Student: The target is the Arf-GAP domain of Schizosaccharomyces pombe UBA domain-containing protein 3: ETAIRELVQSVSGNNLCADCSTRGVQWASWNLGIFLCLRCATIHRKLGTHVSKVKSISLDEWSNDQIEKMKHWGNINANRYWNPNPLSHPLPTNALSDEHVMEKYIRDKYERKLFLDENHSTN

The starting antibody Fv is: VH: QVQLVQSGAEVKKPGSSVKVSCKASGYTFTNYYISWVRQAPGQGLEWIGGIDVDNGKTNYNAKFQGRVTITVDKSTTTAYMELSSLRSEDTAVYFCARHHLNILYLHLEVWGQGTTVTVSS VL: DIQMTQSPSSLSASVGDRVTITCKASQSIGTRLAWYQQKPGKAPKFLIYAASERASGVPDRFSGSGSGTDFTLTISSLQPEDFATYFCQQFVGVQATFGQGTKLEIK

What is the site?

Tutor: Mainly two target loops, S12 to R23 and N83 to T93, plus helical residues including N75, I76, N79 and L96. H: and L: mark the binder's heavy and light chains, target residues have no prefix, and each chain is numbered sequentially. All structures and outcomes here are computed predictions, untested by experiment.

Student: The first trial makes L:G30->A and L:V92->F. The glycine grazes L96 and the valine rests on T93. Would this be a step backward?

Tutor: No, a large predicted step forward, and it becomes the parent, the design that further mutations build on. L:A30 meets S21, while L:F92 spans L91, T93 and L96. The ring plausibly covers a hydrophobic patch that valine cannot, though neither mutation is tested alone.

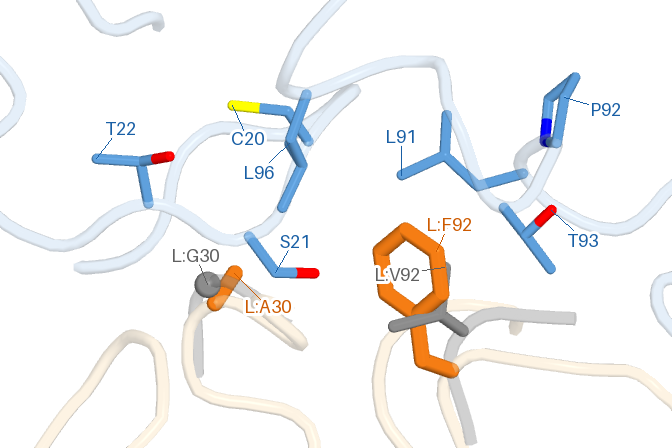
L:V92->F and L:G30->A near S21, L91, T93 and L96, with old side chains gray, new ones orange and target residues blue. Throughout, dashed lines are the polar contacts of just the one model drawn; the text counts only contacts that most of the models share.

Student: H:Y33 lies against L87 and hydrogen-bonds to its backbone. Does H:Y33->I favour binding or disfavour it?

Tutor: Neither, the predictions suggest, so the parent stays. Isoleucine contacts P86 and L87, and new hydrogen bonds elsewhere, to N85 and S88, may offset the lost one.

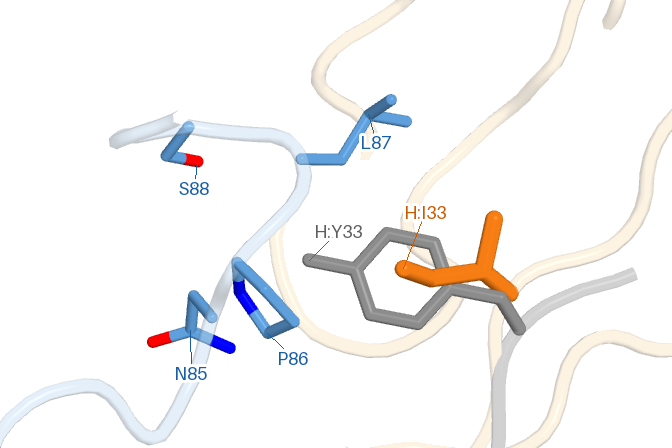
H:Y33->I beside P86 and L87.

Student: H:N55 hydrogen-bonds to N85, H:L101 skims P84 and P86, H:Y105 bonds to S12 and G13 and touches I76, and L:G93 has no steady partner. How would H:N55->D, H:L101->T, H:Y105->F and L:G93->N fare?

Tutor: Worse than the parent, as modelled. H:F105 contacts G13, L16 and I76, but the hydrogen bonds from H:55 and H:105 disappear. The cost cannot be assigned to any one mutation.

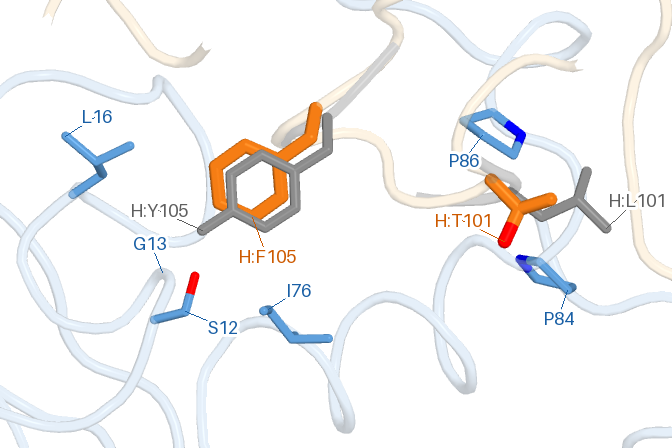
H:Y105->F and H:L101->T with G13, L16, I76 and P86.

Student: H:Y33 holds L87, H:L106 touches P86, L:R32 bonds to S21 and lies along L91, and L:A50's backbone bonds to R23. Would H:Y33->L, H:L106->A, L:R32->W and L:A50->D be a gain or a loss?

Tutor: A large predicted loss, with no reliable placement of the binder. Disturbing contacts with both loops at once may be too much.

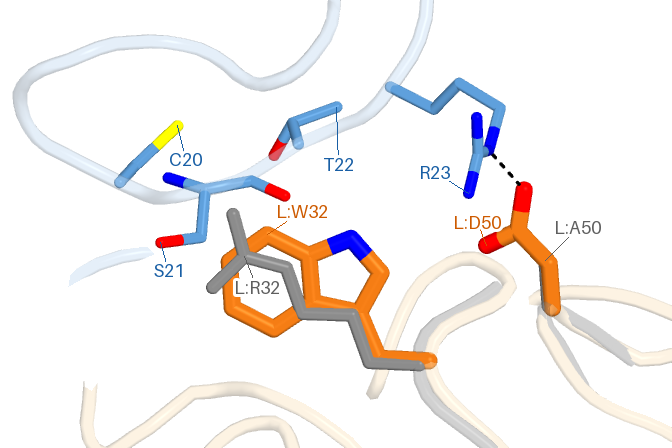
L:R32->W and L:A50->D near S21 and R23, with the old binder laid onto the new pose.

Student: L:T31 bonds to the S21 backbone and touches R23, while H:L101 only brushes the target. Would H:L101->T with L:T31->I be a step backward?

Tutor: Yes, predicted binding worsens sharply. H:T101 meets P86 and L:I31 meets L16 and S21, but L:A30 and L:R32 stop packing against S21. Losing the hydroxyl at L:31 may unsettle that grip.

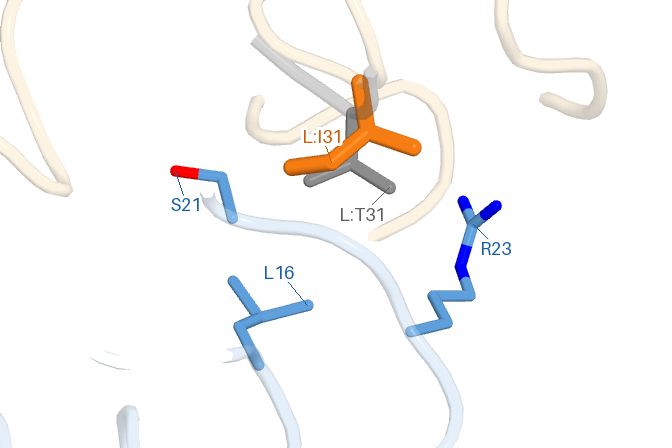
L:T31->I among L16, S21 and R23.

Student: H:N55, L:Q27 and L:R32 hydrogen-bond to N85, T93 and S21 respectively, and H:N59 grazes L87. Do H:N55->H, H:N59->Y, L:Q27->L and L:R32->A favour binding or disfavour it?

Tutor: They strongly disfavour it in the prediction, leaving the pose uncertain. Both trials replacing L:R32 fare badly, which hints that it matters, though other mutations accompany it each time.

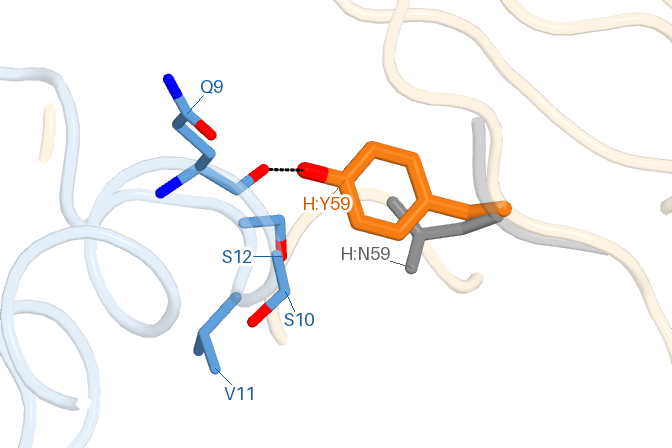
H:N59->Y near Q9 to S12, with the old binder superimposed on the new pose.

Student: H:D52 just reaches N85, and H:L101 just reaches P84 and P86. How would a binder carrying H:D52->V and H:L101->T fare?

Tutor: Its expected binding is on par with the parent, which stays. Both new side chains remain marginal contacts, probably explaining the indifference.

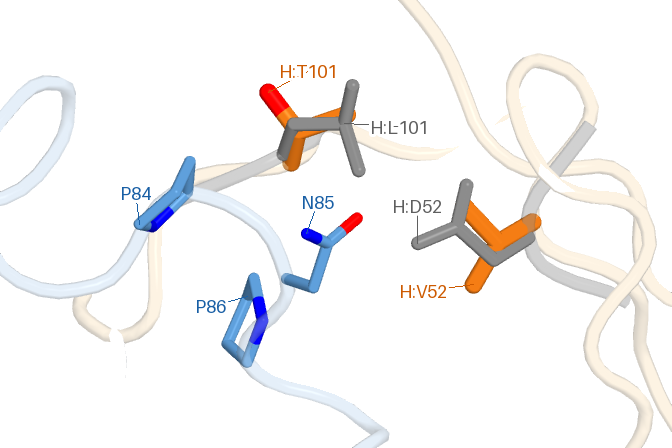
H:L101->T and H:D52->V beside P84, N85 and P86.

Student: Take H:D52->V and H:L101->T with H:Y105->F and L:G93->N, again replacing the tyrosine at S12, G13 and I76 and the unengaged glycine. A gain or a loss?

Tutor: A predicted gain, and all four enter the parent. H:V52 and L:V94 now contact L87, H:F105 keeps I76, and L:N93 brushes T93. Compared with the previous trial, the added pair appears to help, so the tyrosine's hydroxyl seems dispensable. The third trial differs only in carrying H:N55->D instead of H:D52->V, suggesting that the result depends on that heavy-chain loop too.

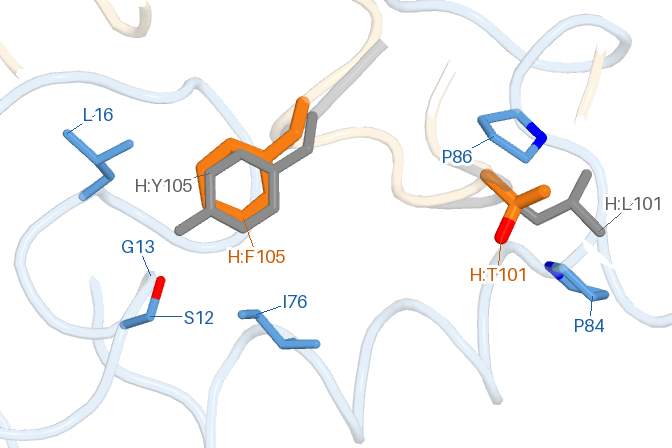
H:Y105->F and H:L101->T with S12, G13, I76 and P86.

Student: Now H:N55 grazes N85, L:T31 bonds to S21, L:S52 bonds to R23, and L:F92 covers L91, T93 and L96. Would H:N55->S, L:T31->Y, L:S52->Q and L:F92->I set the binder back?

Tutor: Yes, computed binding is far worse. L:Y31 and L:Q52 touch R23, but both hydrogen bonds are gone, and L:I92 misses T93. Bulk seems a poor substitute for small polar groups here, although the lost ring may also contribute.

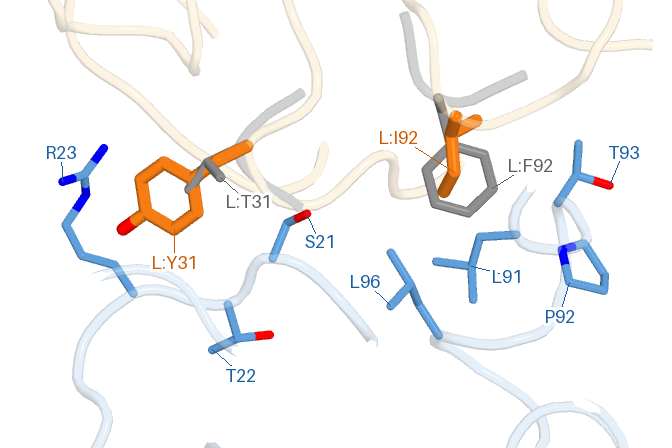
L:F92->I and L:T31->Y near S21, R23, L91, T93 and L96.

Student: H:N102 bonds to the I76 backbone, H:F105 leans on I76, L:Q27 bonds to T93, and L:V94 touches L87 and P90. Do H:N102->V, H:F105->S, L:Q27->Y and L:V94->M favour binding or disfavour it?

Tutor: They are predicted to disfavour it heavily, and no trustworthy pose emerges. Changing both partners of I76 is one possible cause.

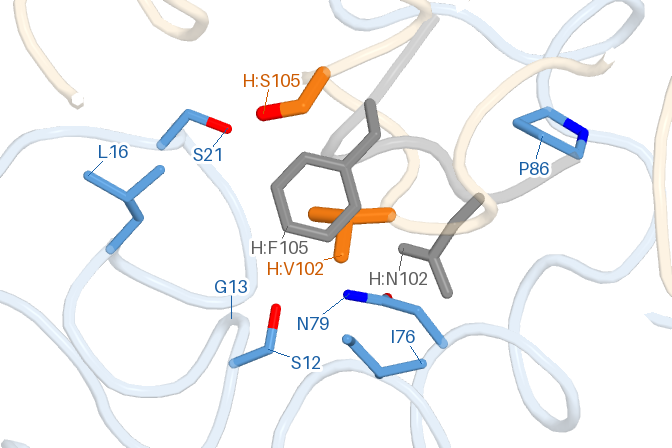
H:N102->V and H:F105->S with G13, I76 and N79.

Student: H:K57 grazes S88, H:H100 has no stable contact, H:N102 holds I76, and L:A30 skims C20 to T22 and L96. How would H:K57->Y, H:H100->D, H:N102->F and L:A30->G compare with the parent?

Tutor: Far worse, by prediction, without a dependable pose. Like valine, phenylalanine at H:102 cannot make a side-chain hydrogen bond, so the asparagine may matter, but it is never changed alone.

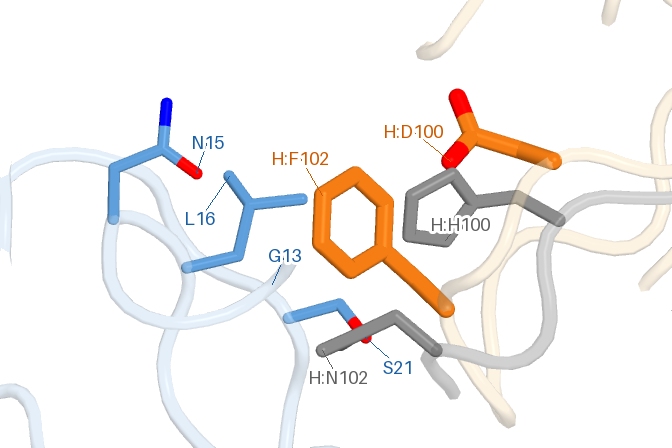
H:N102->F and H:H100->D near G13, N15, L16 and S21, with the old binder overlaid on the new pose.

Student: H:V52 sits against L87, and H:L104 against A18 and N75. Would H:V52->I with H:L104->D be a gain or a loss?

Tutor: A large computed loss, and the binder cannot be placed with confidence. I suspect the cost of burying a charge where leucine sits, since the other mutation is conservative.

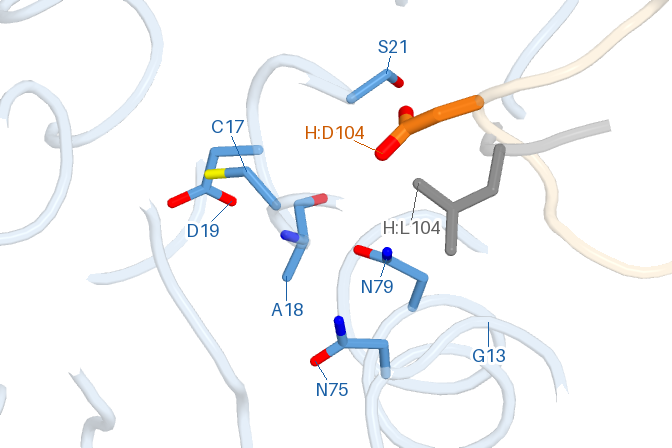
H:L104->D among A18, D19 and N75.

Student: Consider H:L104->Q at that same spot, with L:T31->M, L:F92->V and L:N93->G. The threonine holds S21 and R23, the ring covers L91, T93 and L96, and the asparagine brushes T93. A step backward?

Tutor: Yes, modelled binding worsens. H:Q104 bonds to the G13 and L16 backbones, but L:M31 lacks the S21 bond, L:V92 reaches only T93, and R23 loses its bonds to L:A50 and L:S52. Those losses probably outweigh the additions.

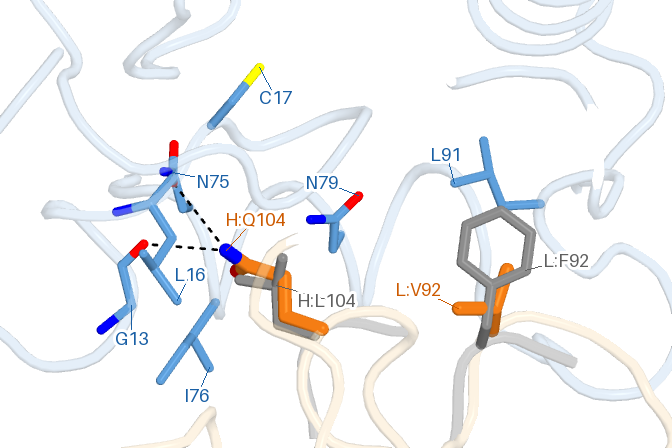
H:L104->Q and L:F92->V with G13, L16, N75 and L91.

Student: L:A96 makes no lasting target contact. Does L:A96->F favour binding or disfavour it?

Tutor: It favours predicted binding and joins the parent. The ring reaches L87, probably burying more of a hydrophobic side chain that alanine is too short to meet. As the sole mutation, it earns the credit.

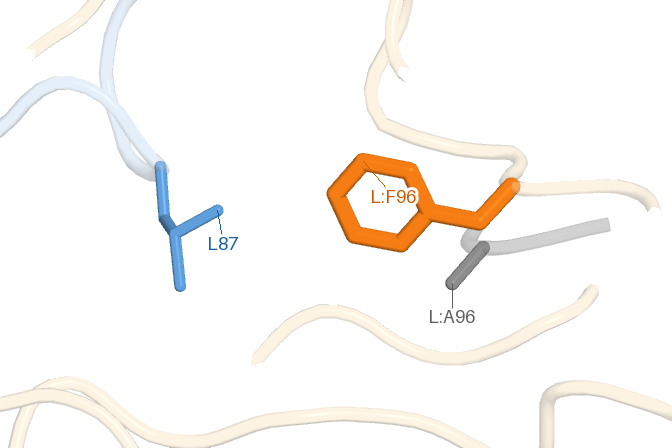
L:A96->F beside L87.

Student: H:I103 nestles against N79 and P86. Were the binder to carry H:I103->T, how would it fare?

Tutor: Predicted to be level with the parent, which is kept. Threonine retains both contacts, so a smaller branched side chain apparently suffices. New bonds from H:D54 to H120 and H:N55 to D117 bring no evident net benefit.

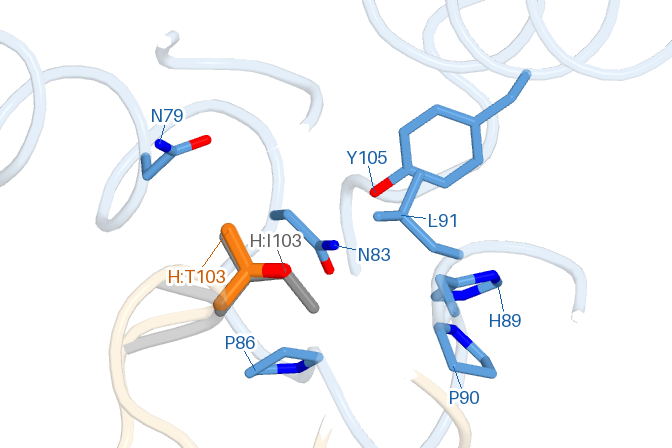
H:I103->T near N79, P86 and P90.

Student: Which design is best overall?

Tutor: The one carrying H:D52->V, H:L101->T, H:Y105->F, L:G30->A, L:V92->F, L:G93->N and L:A96->F. It is predicted to bind far better than the start, with a confidently modelled interface.

Its sequence is: VH: QVQLVQSGAEVKKPGSSVKVSCKASGYTFTNYYISWVRQAPGQGLEWIGGIVVDNGKTNYNAKFQGRVTITVDKSTTTAYMELSSLRSEDTAVYFCARHHTNILFLHLEVWGQGTTVTVSS VL: DIQMTQSPSSLSASVGDRVTITCKASQSIATRLAWYQQKPGKAPKFLIYAASERASGVPDRFSGSGSGTDFTLTISSLQPEDFATYFCQQFFNVQFTFGQGTKLEIK

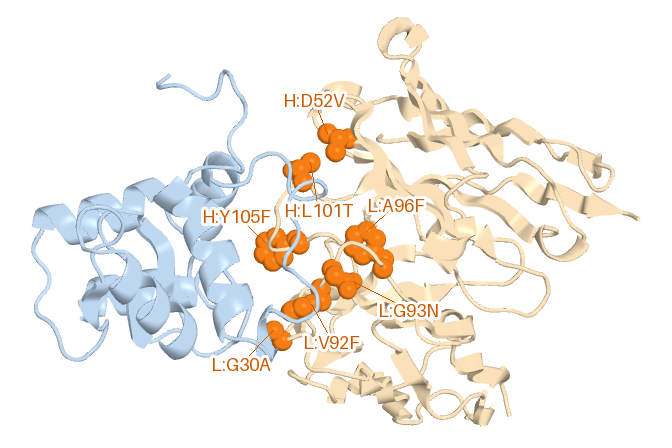
The final complex, with the target pale blue, the binder pale orange and side chains that differ from the start as orange spheres.

Student: What does this target want from a binder?

Tutor: The predictions favour hydrophobic cover for its leucines: phenylalanine at L:92 over L91 and L96, and phenylalanine at L:96 joining H:Y33, H:L106 and L:V94 around L87. At the helix they favour asparagine at H:102 bonding to the I76 backbone, an aromatic ring at H:105, and leucine at H:104 against N75 and A18. Around S21 and R23 they favour hydrogen bonding from L:T31, L:R32 and L:S52.

H:33 tolerates isoleucine and H:103 tolerates threonine. The predictions argue against aspartate at H:104, shrinking L:F92, and exchanging the polar groups at L:31, L:32 or H:102 for hydrophobic ones, though each of those cautions rests on trials with several mutations.